The target was a polymerase beta nucleotidyltransferase domain-containing protein from Bacillota. Its binding site centered on a helix and the loop leading into it, where exposed hydrophobic side chains lay among acidic ones.

Target sequence: MEQAIISINEIKTKLFPIFENAPVYRAILFGSYAKGNPTNISDIDILIDSKGELLNIDFYGVLEDITTQLGKCVDLFEITELKNNSAMQSVIEQEGIVLYDRQR

Starting sequence of the 89-residue minibinder: DDNEPVYLTLEIRRGDEVITLHLRGSASPERLKAAVRQIIKRLFGTRDTIELTVRQDGDTYIYDFTVRGERYTAYLRPSEDKRYDPLFQ

A model of the two together, with the target as the first chain:
Amino acid sequence: MEQAIISINEIKTKLFPIFENAPVYRAILFGSYAKGNPTNISDIDILIDSKGELLNIDFYGVLEDITTQLGKCVDLFEITELKNNSAMQSVIEQEGIVLYDRQR
Amino acid sequence: DDNEPVYLTLEIRRGDEVITLHLRGSASPERLKAAVRQIIKRLFGTRDTIELTVRQDGDTYIYDFTVRGERYTAYLRPSEDKRYDPLFQ
Repeated sequence: MEQAIISINEIKTKLFPIFENAPVYRAILFGSYAKGNPTNISDIDILIDSKGELLNIDFYGVLEDITTQLGKCVDLFEITELKNNSAMQSVIEQEGIVLYDRQR
Repeated sequence: DDNEPVYLTLEIRRGDEVITLHLRGSASPERLKAAVRQIIKRLFGTRDTIELTVRQDGDTYIYDFTVRGERYTAYLRPSEDKRYDPLFQ
């Protein structure tokens, strides 16, 4: 039972309260889950845009909350980490799935 | 609510070596423990669950933990300056 692949809709539902209660303005899923070919050991790759409001202690707190909620390994990135990584930017533009958007 | 960030120094003792990180953010004990756990996992490159035994001495939080059979102690205390290490950049 543990380590089942979770659906994108389940990810959205489970993470909504976490994002709503943190200074996260947008969250984007990428990687194998976004491409639709995850395995039961795949990390869940998430990029967040916090507009500089999520400090390092709070960033790791959000990562802990997400990991606990999903029961999966999560790779969490903040949007400032993309500035020197055009390949990751391109992947997110081509395959990213919006998990949360406070503007909408 | 207007929660002014605090500046904290995390000192992890590993044998004769000391790793020091400068942190900034919220100061609630629950958030600090969660953050420390994730920082330790990133530093040691492990996906294993890290059990933290937490105790407090004045303004210092002390975390005892084991990684790959070795014991470590981490000290988290108020910083003397406003430096921080964002995401290990």

All structures and outcomes here were computed rather than measured, and real binding may differ.

In the starting model, the binder's second strand made backbone hydrogen bonds to target Asn56, Ile57 and Asp58. Its first helix covered target Ile57, Tyr60 and Leu63, while binder Arg31, Arg37 and Arg47 formed salt bridges with target Asp65, Glu64 and Asp43, respectively. The binder's C-terminal loop rested against target Phe59 and Tyr60. Each trial altered the parent sequence, meaning the best design up to that point, and was judged against it.

Trial 1 combined Pro5→Arg, Arg24→Phe and Phe88→Leu. What these swaps did, in essence, was boost predicted binding. On the first strand, Pro5 had lain against target Leu55, whereas Arg5 formed a salt bridge with target Asp58. On the second strand, Phe24 gave up the arginine's contact with Leu55 but kept the hydrogen bonds to target Asn56 and Ile57, which came from the main chain. In the C-terminal loop, Leu88 stayed against target Tyr60 and added a backbone hydrogen bond to it. Either new polar contact could have helped, but no swap was tested alone. All three entered the parent sequence.

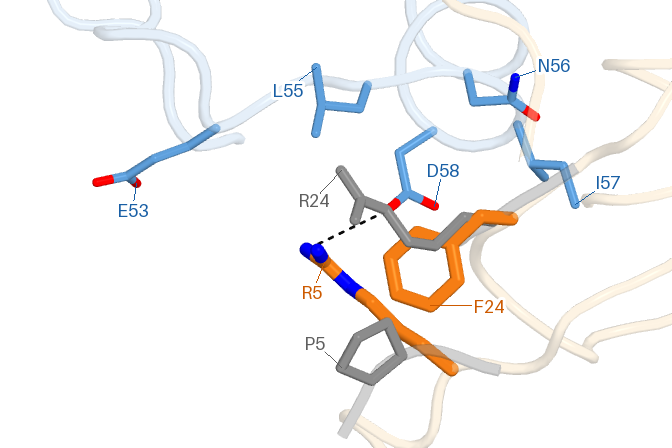
Arg24→Phe and Pro5→Arg beside target Glu53, Leu55, Asn56, Ile57 and Asp58, with old side chains gray, new ones orange and target residues blue. Each close-up shows one of several predicted models, with close polar atoms joined by dashes; the text follows the consensus of the predictions, so the two can differ.

In trial 2, the Gly25→Pro variant fell far short of the parent sequence in modelled binding. Gly25, on the second strand, had only grazed target Ile57 and Asp58, yet with proline there the binder could not be placed reliably. Proline lacks an amide hydrogen and restricts the backbone, so it probably distorted the segment in which binder residues 24 and 26 hydrogen-bonded to the target. Glycine was retained.

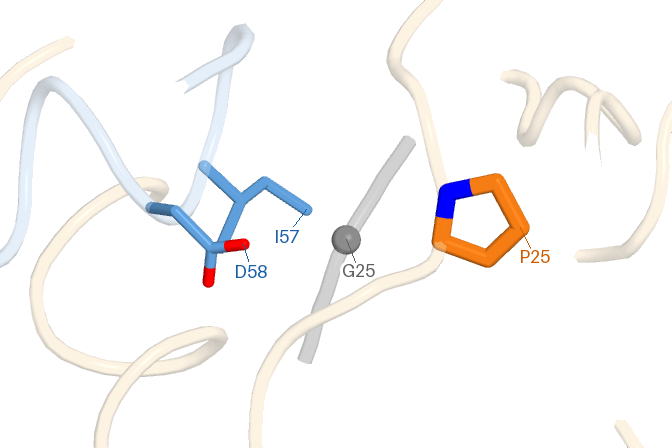
Gly25→Pro beside target Ile57 and Asp58.

Trial 3 made the swap Ile39→Leu, which was neutral as far as predicted binding went. Both side chains reached from the first helix to target Tyr60, suggesting that the aromatic ring accepted either shape of a similarly sized hydrophobic partner. The parent sequence kept isoleucine.

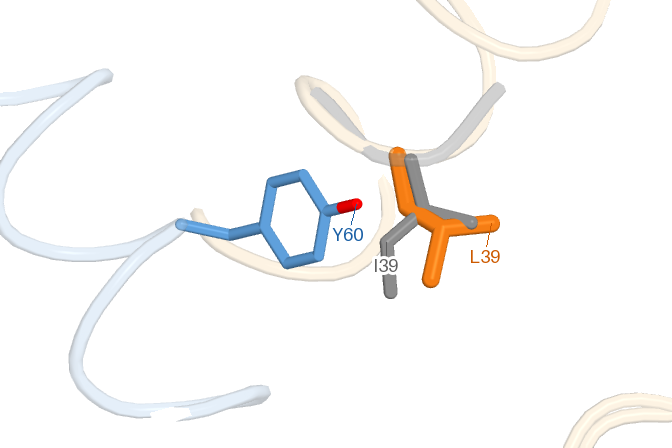
Ile39→Leu beside target Tyr60.

Trial 4 combined Gln38→Val, Ile39→Arg and Leu87→Tyr, which in the calculations appeared to compromise binding severely. In the parent sequence, Gln38 had touched target Tyr60 and Leu63 and hydrogen-bonded to Glu64, Ile39 had met Tyr60, and the loop residue Leu87 had lain against target Leu55, Phe59 and Glu81. The variant gave no trustworthy docked arrangement and was discarded. Removing a hydrogen-bonding group, putting a charge at a hydrophobic contact and enlarging a loop residue were all plausible causes, and they could not be separated.

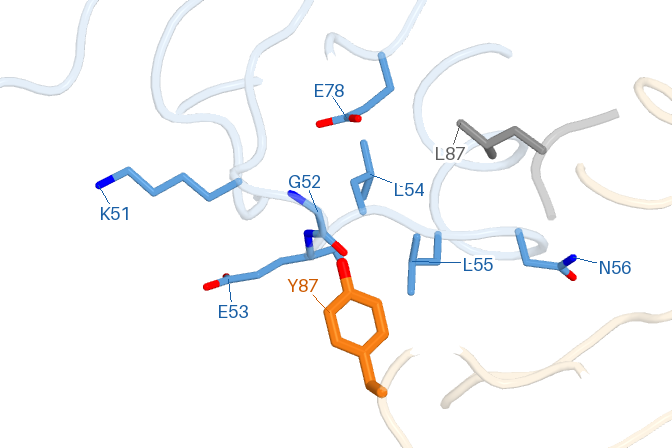
Leu87→Tyr, with the variant laid onto the earlier design's pose, near target residues Lys51 through Asn56 and Glu78.

Trial 5 introduced Asp1→Asn, and the variant's predicted affinity seemed higher than that of the parent sequence. Neither residue at the binder's N-terminus held a stable contact with the target, although elsewhere binder Leu87 gained packing against target Asn56 and Tyr60. Shedding a negative charge may have suited the acidic site, but the contacts offered no direct explanation. Asn1 was carried forward.

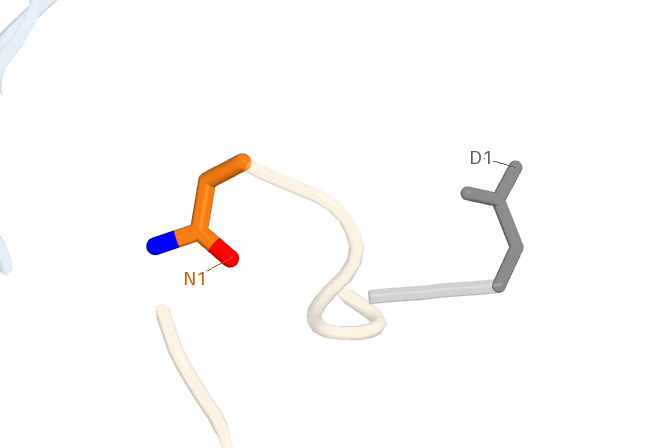
Asp1→Asn, with the old binder laid onto the new pose and no target residue near enough to draw.

Trial 6 brought together Ile39→Ala, Val54→Met and Leu88→Phe. Their net effect was to reduce predicted binding sharply. Ala39 no longer reached target Tyr60, and Phe88 leaned on that ring without the backbone hydrogen bond Leu88 had made. Position 54, on the third strand, stayed clear of the target. Binder Gln38 also lost its hydrogen bond to target Glu64, and new contacts from binder Ser26 and Ala35 evidently did not compensate. A poorer fit around Tyr60 was a reasonable inference, though no single swap could be blamed. None was kept.

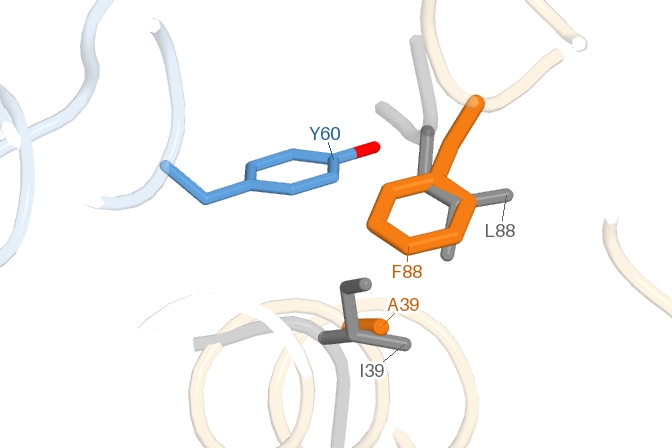
Leu88→Phe and Ile39→Ala beside target Tyr60.

In trial 7, the Val36→Leu variant far outperformed the parent sequence in computed binding. Position 36 lay in the first helix and made no lasting target contact with either side chain. Its neighbors, however, gained packing, Ala35 against target Tyr60 and Arg37 against target Glu64, while binder Phe24 lost a contact with target Leu55 that came and went between models. The larger leucine may have adjusted the binder's internal packing and so seated the helix better. Leu36 joined the parent sequence.

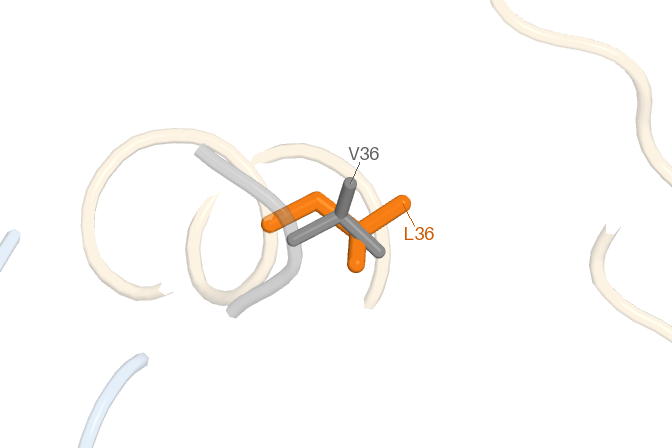
Val36→Leu, with no target residue close enough to be shown.

Trial 8 tested Asp2→Asn, which was neutral for expected binding. This N-terminal loop position did not engage the target before or after, and the swap was not adopted. Since the same chemical change had helped at position 1, removing negative charge was apparently no general recipe.

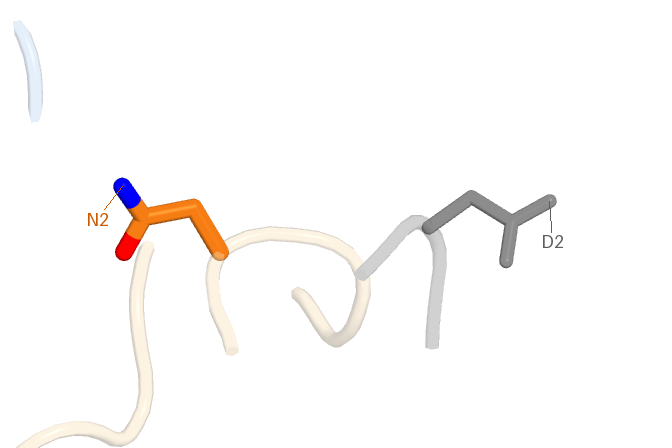
Asp2→Asn, with the old binder laid onto the new pose and no target residue within drawing range.

Trial 9 made the swap Glu30→Asp, which appeared to leave modelled binding unaffected. Although it belonged to the first helix, position 30 held no persistent target contact in either form, and shortening it preserved the charge. Glu30 remained.

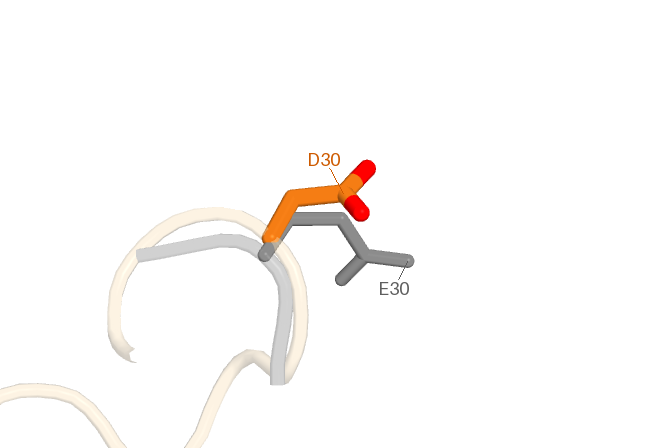
Glu30→Asp, with no target residue near enough to appear.

Trial 10 introduced Gln38→Leu, and predicted affinity seemed far lower than that of the parent sequence. Leucine still touched target Tyr60, Leu63 and Glu64, but it could not donate glutamine's hydrogen bond to the Glu64 carboxylate. Binder Ala35, Arg37 and Arg47 also lost packing against target Tyr60, Glu64 and Cys73, respectively, while binder His22 and Phe24 gained contacts with the target loop. This single swap suggested that the amide helped position the whole helix in a way that hydrophobic contact could not replace. Gln38 stayed.

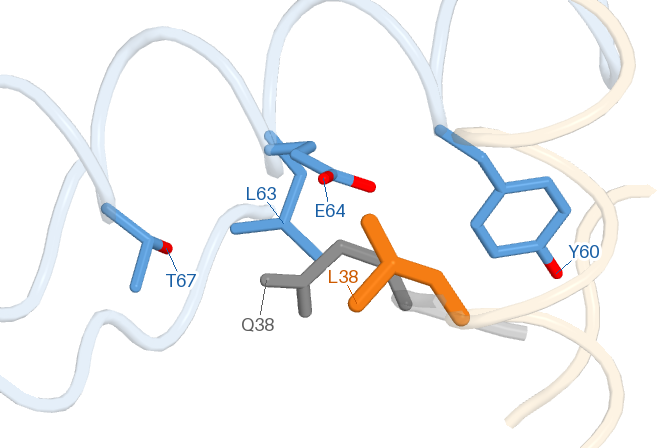
Gln38→Leu among target Tyr60, Leu63, Glu64 and Thr67.

Trial 11 combined Leu8→Val, Phe24→Val and Arg47→Lys. What they did together was reduce predicted binding. Position 8, on the first strand, still only brushed target Ile57. Val24 kept the backbone hydrogen bonds and added packing against target Leu55, and the loop residue Lys47 preserved the contacts with target Asp43 and Cys73. Among the shifts elsewhere, binder Arg5 settled against Leu55 and lost both its salt bridge to target Asp58 and a hydrogen bond to the backbone of target Glu53. That indirect loss may have mattered, but it could not be traced to one swap. The set was dropped.

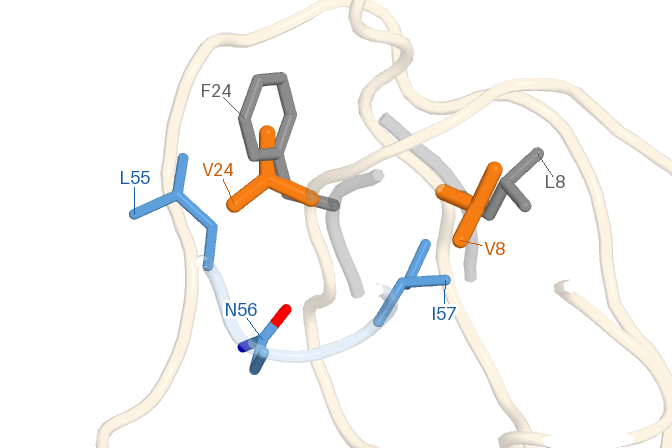
Phe24→Val and Leu8→Val beside target Leu55, Asn56 and Ile57.

In trial 12, the Asp81→Glu variant roughly paralleled the parent sequence in computed binding. This binder loop position stayed off the interface. Meanwhile, target Glu64 exchanged its salt bridge with binder Arg37 for one with binder Lys41, so one positive side chain may have stood in for another. The parent sequence was unchanged.

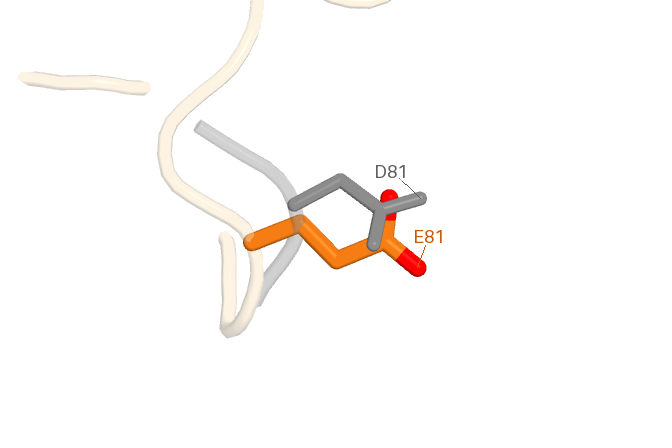
Binder Asp81→Glu, with no target residue close enough to draw.

Trial 13 tested Glu11→Asp, which was strongly detrimental to predicted binding. Neither side chain at this first-strand position had a stable target contact. Even so, binder Arg5 lost its links to target Glu53 and Asp58, and Arg37 its packing against Glu64, while binder His22 and Phe24 gained contacts with the target loop. Aspartate generally suits strands less well than glutamate and may have disturbed the sheet, although the contacts did not fully explain so large a drop. Glu11 was retained.

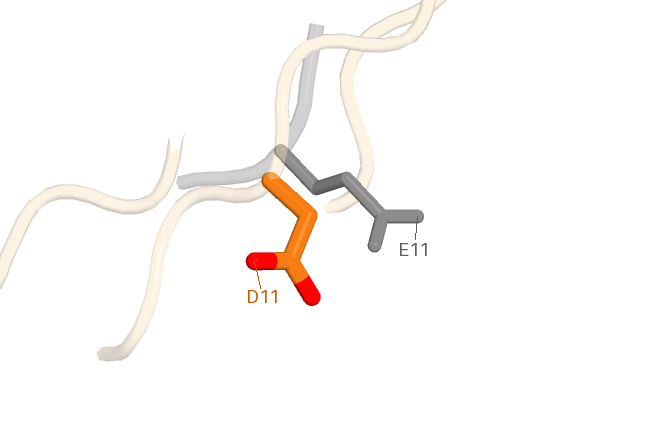
Glu11→Asp, with no target residue near enough to be included.

Trial 14 made the swap Leu32→Gln, which appeared neutral in the predictions. Leu32, in the first helix, had rested against target Ile57, whereas glutamine hardly reached it. That contact seemed dispensable, perhaps because binder Leu23 and Ala35 also covered Ile57. The swap was not carried forward.

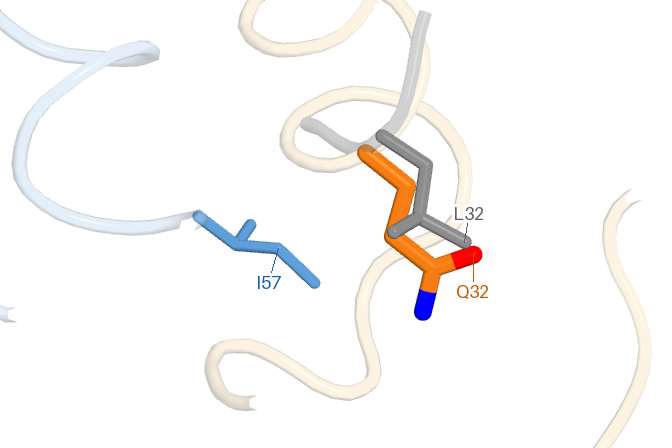
Leu32→Gln beside target Ile57.

Trial 15 introduced Arg5→Leu, and expected affinity seemed lower than that of the parent sequence. Arginine had hydrogen-bonded to the backbone of target Glu53 and paired with Asp58. Leucine could do neither and found no lasting contact of its own. Target Glu64 also switched from binder Arg37 to Lys41, but that exchange had been harmless in trial 12, which pointed to the lost Arg5 contacts as the likelier cause. Arg5 was kept.

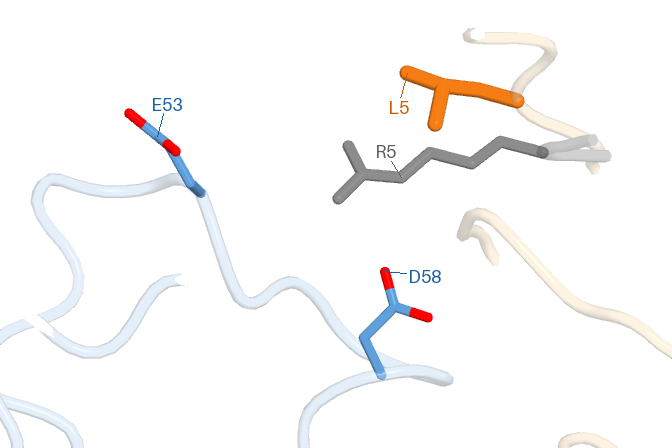
Arg5→Leu beside target Glu53 and Asp58.

Trial 16 tested Ala34→Thr, whose basic effect was to reduce modelled binding. Both residues touched target Glu64 from the first helix, but with threonine present, binder Arg37 lost its salt bridge to Glu64 and Gln38 its packing there. The bulkier, branched side chain may have crowded this cluster or suited the helix less well, and new contacts from binder Phe24, Ser26 and Arg31 did not make up the difference. Alanine remained.

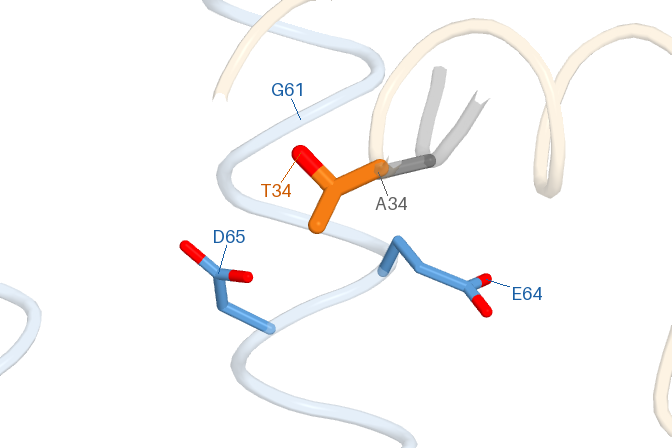
Ala34→Thr beside target Gly61, Glu64 and Asp65.

The best design overall was therefore the one from trial 7, carrying Asp1→Asn, Pro5→Arg, Arg24→Phe, Val36→Leu and Phe88→Leu. Its predicted binding was far better than that of the starting design, and its interface was modelled with confidence.

Final sequence: NDNERVYLTLEIRRGDEVITLHLFGSASPERLKAALRQIIKRLFGTRDTIELTVRQDGDTYIYDFTVRGERYTAYLRPSEDKRYDPLLQ

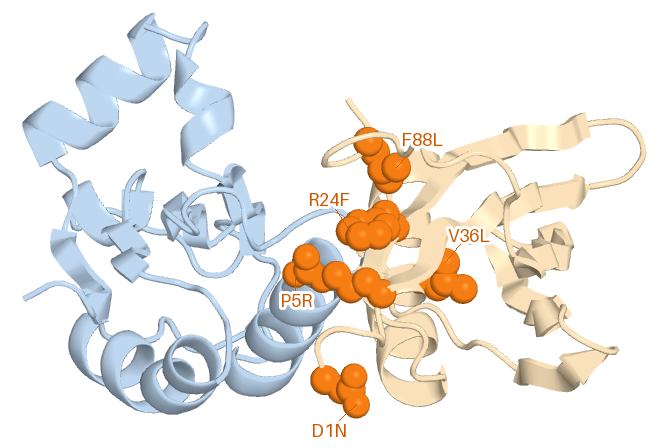
The whole final complex, with the target pale blue, the binder pale orange and side chains that differ from the start as orange spheres.

Against this target, the predictions favored a binder that combined backbone pairing, hydrophobic cover and polar partners for the acidic residues. On the strands, that meant main-chain hydrogen bonds from binder positions 24 and 26 to target Asn56 through Asp58, glycine rather than proline at 25, and arginine at 5 to reach target Glu53 and Asp58. On the helix, it meant glutamine at 38 and a small alanine at 34 beside target Glu64, with isoleucine or leucine at 39 against target Tyr60. Positive side chains at binder positions 31, 37 and 47 met target Asp65, Glu64 and Asp43, and binder Leu87 covered target Phe59, although these were never tested singly.

Away from direct contact, the predictions preferred leucine at binder position 36, asparagine at 1 and glutamate over aspartate at 11. They disfavored replacing the polar contacts of binder Gln38 or Arg5 with leucine and enlarging Ala34 to threonine, and, on the evidence of combined swaps only, making position 39 very small or charged.